The target is MliC, the membrane-bound lysozyme inhibitor of c-type lysozyme from Enterobacterales: MKKMLLAVLALGLTGCVNPYNYREDQKPEALFSTSRDASDVQQCILAAWQNTPLMSAILQQKTGMYYSVLASGDNVDVYSDNGRTLIKFYSLRGSLDITNGKEKRISGIKSCL

The starting antibody Fv, with VH and VL each numbered sequentially: VH: EVQLQQSGAELVKPGASVKLSCKASGYNINFIEAYWVKQRPGQGPEWIGEINLSGGVTKFNEKFKSKATLTVDKSSSTAYIQLSSLTSEDSAVYYCSSYGLPPNSPHGREYWGQGTTLTVSS VL: DVVMTQTPKFLLVSAGDRVTITCKASQSVKDKVAWYQQKPGQSPKLLIYYASKRQTGVPDRFTGSGYGTDFTFTISAVQAEDLAVYFCQQSYGETVTFGGGTKLEIK

Backbone model:
């Protein structure tokens, strides 16, 4: 009982995805590239997701080289690498994404390429 | 070894269509998009367009918009270019290029295929 | 479309010579210029991106500079293995265009 409770608690604490660790704990759902500047792409995605917010607050964040847009477990990183702007999209939405939330987030990203 | 492998040389008649492929392979590398370039002998390359492997978003050089169709098969990491209504002006080497990204790194590199020679001859 | 005018078309030099190749863009492309090397029978290889940044593994003798419309590529001391055609490329905005190329030969 004690051992199982401690193990569950530890896994729960170490397995939680948040706005600061998602890129470490998740595999990207989709990858994109563009020639547009990373900050411009971030602003474009921010606006696109605000137009279809899916009942989430849509926030922007700068973490080191990453220009990010965050929407309650739907997170996108935009950054420059070797002359390219790369886009990594992460989602906590599973395969049973009944509202097609991932598709809607990705549609917003696609409009900014 | 990470590489882009393009389909073999093609000899076709004017008016036909041809579909060329570019297959990406390699350990722990995610390929993000495919670029296509046309190069005639003694000339600089011409960018045809690009397609993002996630979701198929394309951008085109206006010259090629009616000539070329770009598609992807994400499950096989293969990109395709179809060239329609072929003329002798379409005879060239066609290169694909893609950016490859390791899953654990923000840093990748550009890869090129070996090129496919297309000859359009009557 | 942005036209990239590359000069010269041909260079014949001795090993150890300094080589300078220029590209002029028909409108500003900021620093979104790359330089490629294409050896005979090979695909292009990226040497320089963002006008002046060397790709990993590219020797120090290859350098680039410029901003806006005028771009320069330099090989400080040419080696026999540098025999190739060199291309500039711009990728600013919606289009990608290449220069016509410079054939470099070593006598």
């Amino acid at each position: 009982m004690k051992k199982m409770l401690l193990a569950v608690l530890a896994l729960g604490l170490t397995g939680c995805v948040n706005p600061y660790n998602y890129r470490e704990d998740q595999k990207p759902e989709a990858l994109f590239s563009t020639s547009r500047d990373a900050s411009d792409v971030q602003q474009c995605i921010l606006a696109a997701w605000q137009n279809t917010p899916l009942m989430s607050a849509i926030l922007q964040q700068k973490t080191g080289m990453y220009y990010s847009v965050l929407a309650s477990g739907d997170n996108v990183d935009v950054y420059s690498d070797n002359g390219r702007t790369l886009i990594k999209f992460y989602s906590l939405r599973g395969s049973l994404d009944i509202t097609n939330g991932k598709e809607k987030r990705i549609s917003g990203i696609k409009s900014c390429l | 070894e990470v590489q882009l492998q393009q389909s073999g040389a093609e000899l076709v008649k004017p008016g036909a269509s041809v579909k060329l492929s570019c297959k990406a392979s390699g350990y722990n590398i995610n390929f993000i998009e495919a670029y296509w370039v046309k190069q005639r002998p003694g000339q600089g390359p011409e960018w045809i367009g690009e397609i993002n492997l996630s979701g198929g978003v394309t951008k085109f050089n206006e010259k090629f918009k009616s000539k070329a169709t770009l598609t992807v098969d994400k499950s096989s990491s293969t990109a395709y270019i179809q060239l329609s209504s072929l003329t002798s002006e379409d005879s060239a080497v066609y290169y694909c290029s893609s950016y490859g990204l390791p899953p654990n790194s923000p840093h990748g590199r550009e890869y090129w295929g070996q090129g496919t020679t297309l000859t359009v001859s009557s | 479309d942005v036209v990239m005018t590359q000069t010269p078309k041909f260079l014949l030099v001795s090993a150890g010579d300094r080589v300078t190749i220029t590209c002029k863009a028909s409108q500003s492309v900021k620093d979104k210029v790359a330089w490629y090397q294409q050896k005979p029978g090979q695909s292009p290889k990226l040497l320089i991106y963002y006008a002046s940044k060397r790709q990993t593994g590219v020797p120090d003798r290859f350098t680039g500079s410029g901003y806006g419309t005028d771009f320069t590529f330099t090989i400080s001391a040419v080696q026999a293995e540098d025999l190739a055609v060199y291309f500039c490329q711009q990728s600013y905005g919606e289009t990608v265009t290449f220069g016509g190329g410079t054939k470099l030969e070593i006598k």

All structures and binding effects here come from computation, not from measurement.

The first trial sets VH S54D against the starting design, and the predicted advantage goes to the variant. Serine touches target F32 and hydrogen-bonds to the backbone of L31. Aspartate keeps both contacts and also reaches A30, so the gain may come from a fuller fit along this strand. The swap enters the working design.

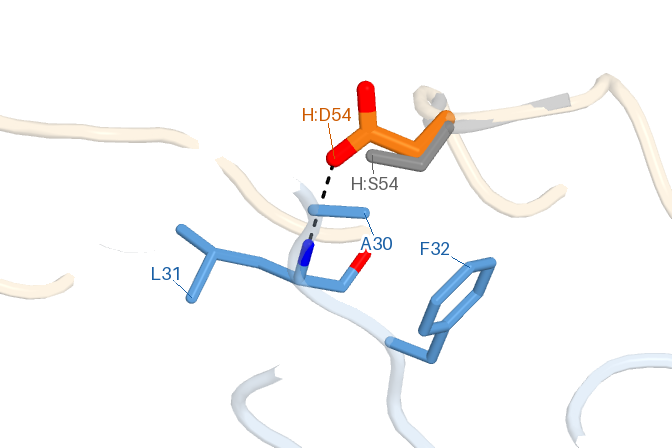
VH S54D beside target A30, L31 and F32, with the old side chain gray, the new one orange and target residues blue. Throughout, dashed lines are the polar contacts of just the one model drawn; the text goes by what most predictions agree on, which may be fewer bonds.

Introducing VH D54I/G108N sharply lowers predicted affinity, leaving no reliable model of the complex. Isoleucine has no side-chain group to hydrogen-bond to target L31. The backbone of VH G108 bonds to target D81 and N82, where a side chain may not fit. Either swap could be responsible.

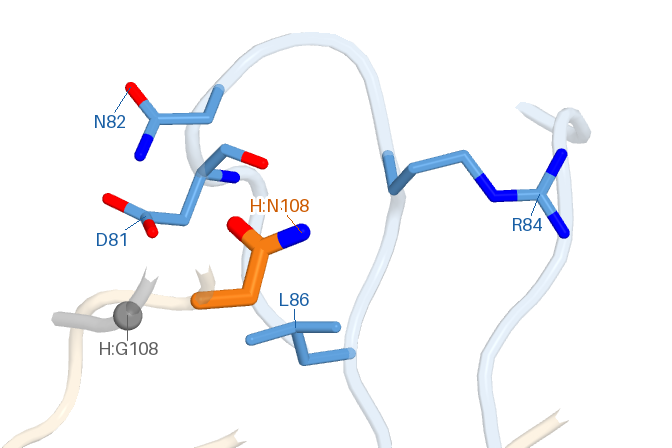
VH G108N with target D81, N82, R84 and L86.

For VH E33L/N52Q with VL K30R, the prediction is an improvement. VL R30 forms a salt bridge with target D37, which lysine only grazed. VH Q52 keeps asparagine's contacts with target F32 and the S33 backbone, and extends to L113. VH L33 rests against target S33, giving up glutamate's hydrogen bond there and its salt bridge with R84. VH E110 also loses its bridge to R84. The gains apparently outweigh these losses, and all three swaps are kept.

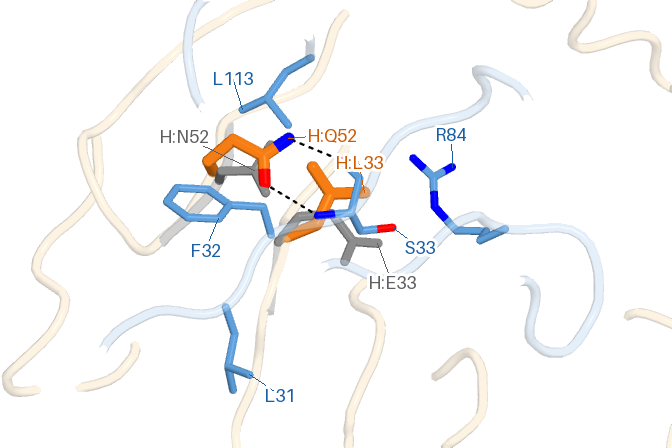
VH N52Q and E33L with target L31, F32, S33, R84 and L113.

VH N30I/Y99H/P106Y against the working design: the working design has the predicted edge. VH I30 touches target L31 as asparagine did. VH H99 gains a hydrogen bond to target S33 but loses tyrosine's hold on N82. VH Y106 retains the backbone bond to target Y79 without proline's packing against M65 and Y79. Either loss could matter.

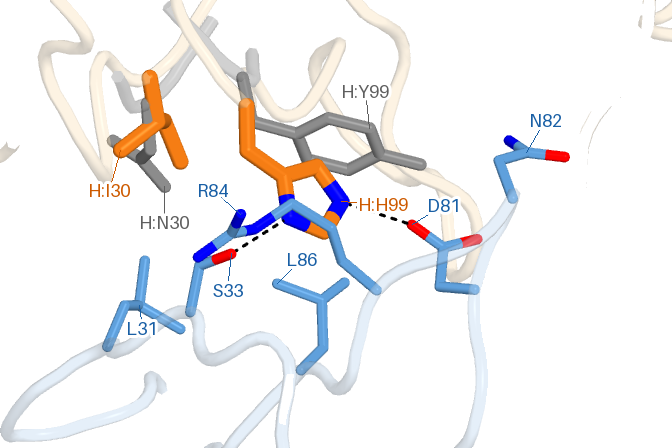
VH Y99H and N30I with target L31, S33, D81, N82, R84 and L86.

Bringing in VH D54K/G55T/H107Q greatly weakens modelled binding, and no dependable binding pose emerges. The swaps replace the aspartate bonded to target L31, a glycine near K110 and the histidine bonded to D81. Their individual effects cannot be separated.

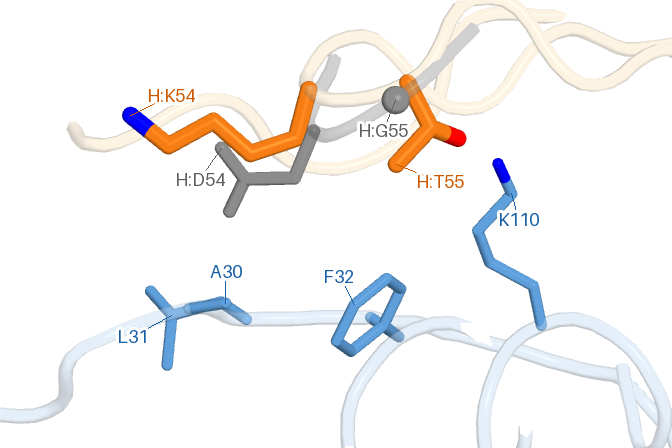
VH D54K and G55T with target A30, L31, F32 and K110.

VH L53Y with VL D31N amounts to a neutral change in predicted binding. Neither position makes lasting contact with the target before or after, which probably explains the indifference. The working design stays as it is.

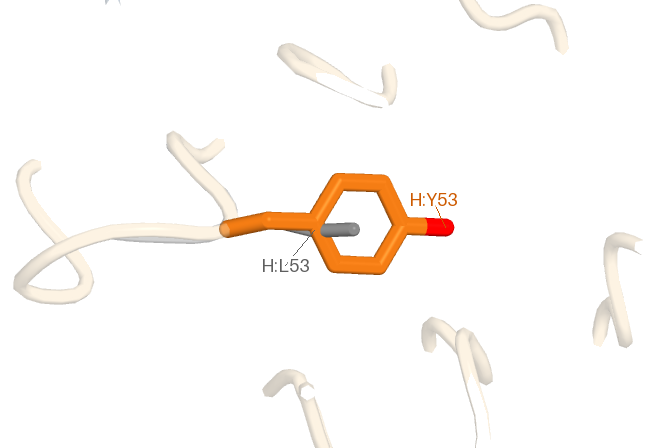
VH L53Y, with no target residue close enough to draw.

Comparing VH L33H/D54Q/H107R with the working design, the prediction favors the working design. VH H33 hydrogen-bonds to target S33 and touches R84, while VH R107 replaces histidine's hydrogen bond and packing at target D81 with a salt bridge. VH Q54, however, loses the bond to the target L31 backbone. That loss may contribute, and the new polar contacts do not rescue the set.

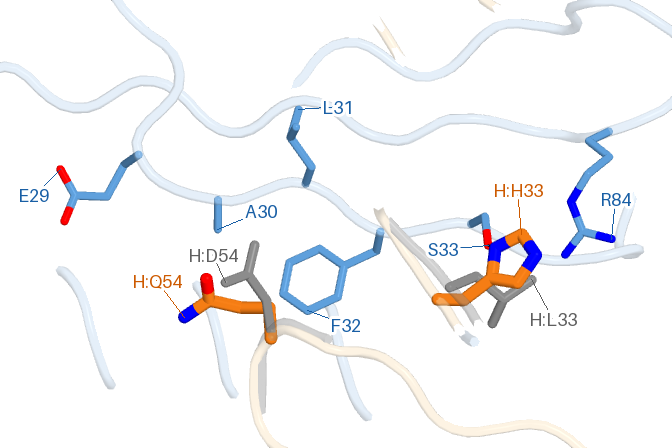
VH D54Q and L33H with target E29, A30, L31, F32, S33 and R84.

Introducing VH P106H alone decreases computed affinity. Histidine keeps the contact with target M65 and the backbone bond to Y79, and adds a hydrogen bond to Y66. It no longer packs against Y79, though, and VH Y99 loses its hold on target N82. Proline's rigid ring may both fit this surface and keep CDR-H3 in shape.

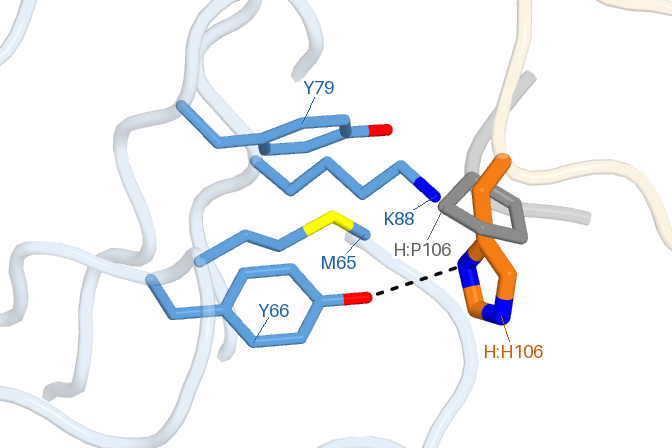
VH P106H with target M65, Y66, Y79 and K88.

The computed result for VH D54K/Y99Q is a setback. VH K54 still lies against target A30 and F32 but lacks the bond to L31. VH Q99 bonds to target S33 and touches R84, abandoning tyrosine's contacts with D81, N82 and L86. Both swaps remove hydrogen bonds, so both are suspects.

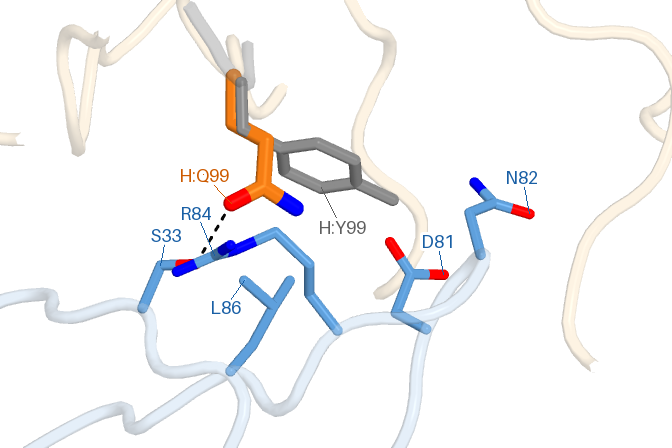
VH Y99Q with target S33, D81, N82, R84 and L86.

When VH V57R/Y99H/P106M meets the working design, the variant comes off worse in the prediction. VH R57 keeps valine's contacts with target K110 and L113 and adds bonds to their backbones. VH M106 preserves proline's contacts and reaches target Y66. VH H99 again trades target N82 for S33. That trade, or the loss of proline's rigidity, may outweigh the additions.

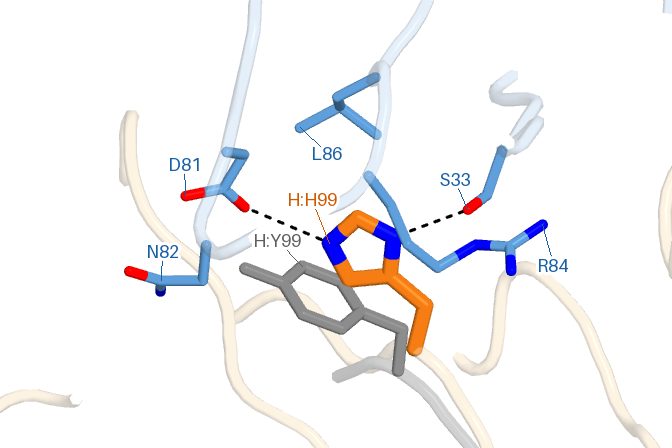
VH Y99H with target S33, D81, N82, R84 and L86.

Adding VH G55R/Y99F cuts expected affinity steeply, and the complex cannot be modelled with confidence. Phenylalanine lacks the hydroxyl that tyrosine offers to target D81 and N82, while arginine puts a positive charge near target K110. Either could be costly.

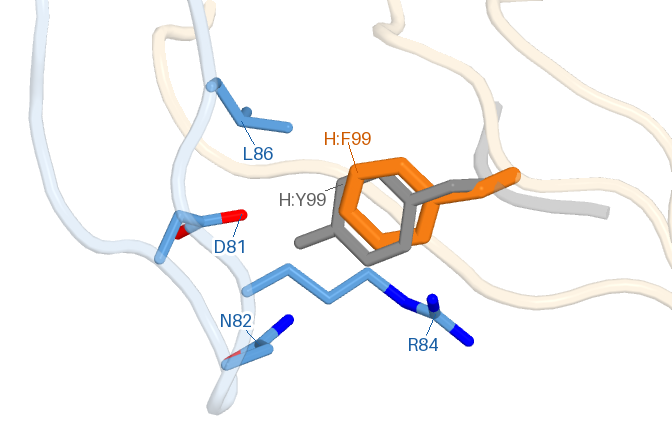
VH Y99F with target D81, N82, R84 and L86.

VH G55Y with VL V96H comes out as a predicted improvement. Where glycine only brushed target K110, tyrosine lies against F32, I106 and K110, whose hydrocarbon surfaces suit an aromatic ring. VH D54 gives up its own contact with F32. VL H96 hydrogen-bonds to target S35, where valine made no lasting contact, and the VL S91 backbone bonds to S35 too. Either swap may supply the gain, and both join the working design.

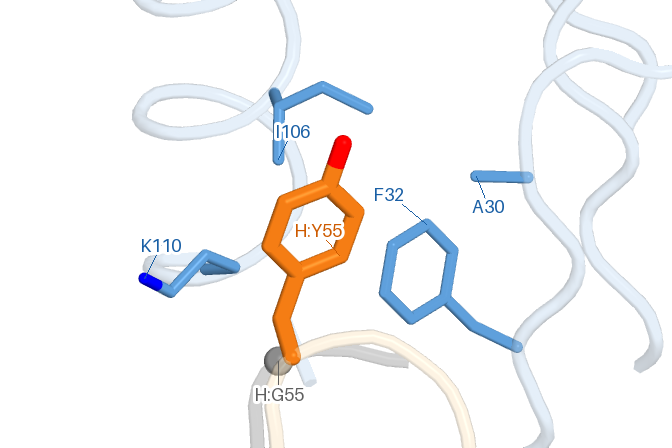
VH G55Y with target A30, F32, I106 and K110.

VH Q52L/P106E with VL K32R versus the working design: a large predicted advantage to the working design. VH L52 still touches target L113 but loses F32 and the bond to the S33 backbone, while nearby VH D54 lets go of target A30 and L31. VH E106 gains a bond to target Y66 but loses packing against Y79. VL R32 keeps the salt bridge with target D37 without lysine's bond to the S35 backbone. Losses at several sites probably add up.

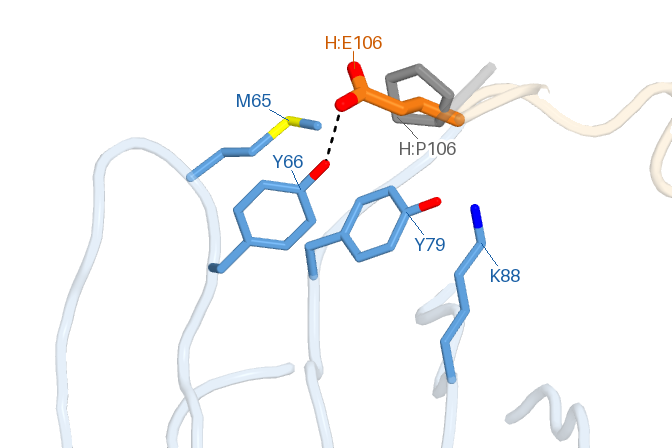
VH P106E with target M65, Y66, Y79 and K88.

Putting in VH N30Y with VL K32S/H96P reduces predicted affinity. VH Y30 touches target L31 as before, but both VL positions lose their target contacts. A salt bridge with D37 and hydrogen bonds to S35 disappear, which suggests that this loop needs polar partners long enough to reach it.

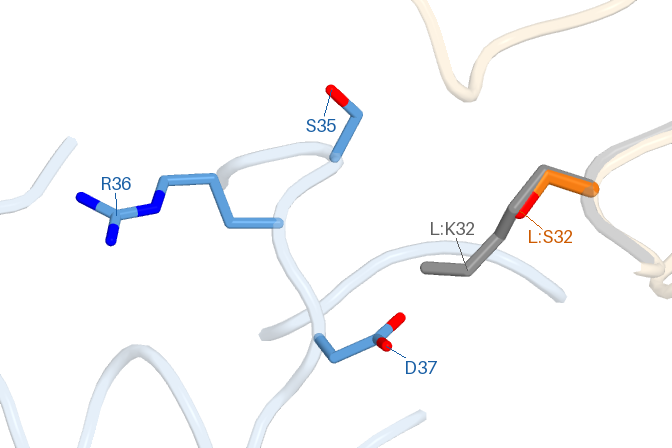
VL K32S with target S35, R36 and D37.

In sum, VH L33M/S105R with VL Y49F is computed to be neutral. VH M33 only skims target S33, which leucine rested against, and R84. VH R105 keeps serine's bond to target K88, which uses the binder's backbone. VL F49 still lies against target N82 and G83 but loses the hydrogen bond to N82, so that hydroxyl seems dispensable in this combination. None of the swaps is kept.

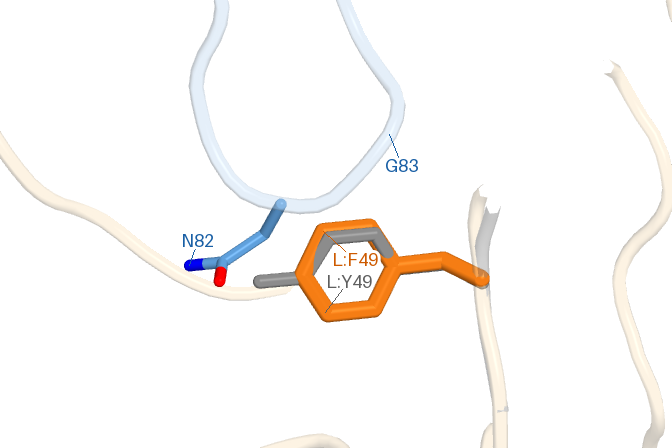
VL Y49F with target N82 and G83.

Measured against the working design in prediction, VH Q52K with VL R30H/Q55N falls far behind and yields no trustworthy pose. Lysine brings a charge to glutamine's place between target F32 and L113, and the shorter, mostly neutral histidine is a poor substitute in the salt bridge with target D37. Both look likelier causes than VL position 55, which only grazed target N82.

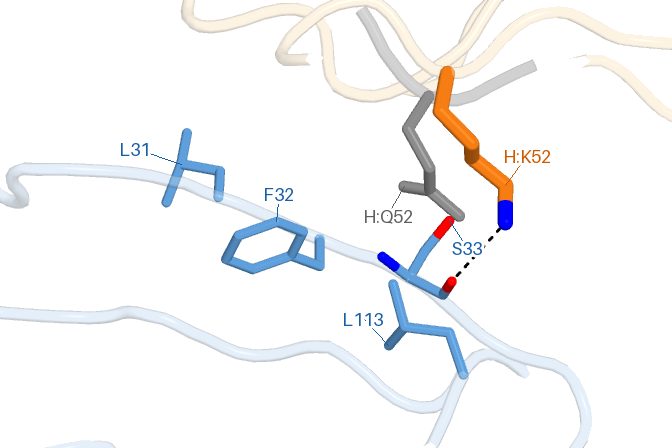
VH Q52K with target L31, F32, S33 and L113.

Introducing VH N30Y/I32P lowers modelled affinity. VH P32 touches target L31, F32 and S33 just as isoleucine does, while VH Y30 loses asparagine's contact with L31. The contacts explain little here, though proline may strain CDR-H1.

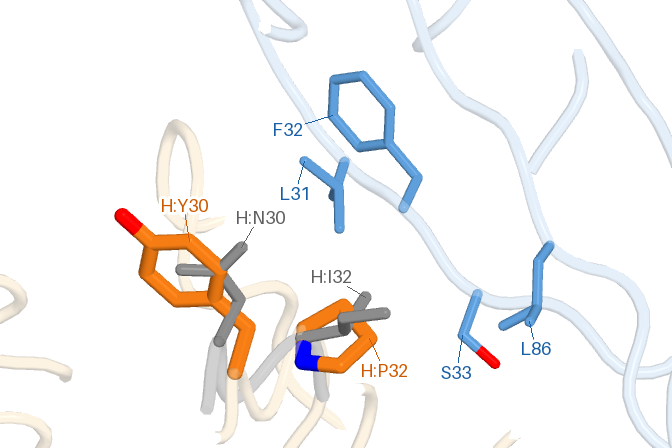
VH I32P and N30Y with target L31, F32, S33 and L86.

The best design overall carries VH E33L/N52Q/S54D/G55Y and VL K30R/V96H, and is predicted to bind far better than the start: VH: EVQLQQSGAELVKPGASVKLSCKASGYNINFILAYWVKQRPGQGPEWIGEIQLDYGVTKFNEKFKSKATLTVDKSSSTAYIQLSSLTSEDSAVYYCSSYGLPPNSPHGREYWGQGTTLTVSS VL: DVVMTQTPKFLLVSAGDRVTITCKASQSVRDKVAWYQQKPGQSPKLLIYYASKRQTGVPDRFTGSGYGTDFTFTISAVQAEDLAVYFCQQSYGETHTFGGGTKLEIK

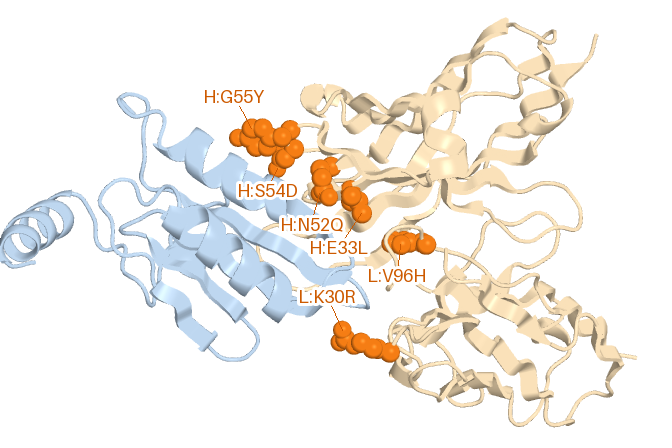
The whole final complex, with the target pale blue, the binder pale orange and side chains that differ from the start as orange spheres.

The predictions favor a binder that combines backbone hydrogen bonds with packing along target A30 to S33 and the neighboring I106, K110 and L113. VH D54 and Q52 supply the bonds, while VH I32, L33, Y55 and V57 supply hydrophobic or aromatic surface. Around target Y79 to L86, they favor retaining VH Y99, P106, H107 and G108: a hydrogen-bonding aromatic, a rigid ring, a polar partner for D81 and a glycine that bonds through its backbone. VH E50 pairs with target R84 in the final model. At target S35 and D37, they favor positive charges at VL 30 and 32 and a hydrogen-bonding side chain such as histidine at VL 96.

The predictions argue against replacing VH P106, the only loss traced to a single swap. Evidence from combined swaps also discourages replacing VH Y99, giving up the backbone bonds made by VH 52 and 54, or stripping the VL contacts with target S35 and D37. An added hydrogen bond or salt bridge is no assurance of better predicted binding when existing contacts are lost along the way.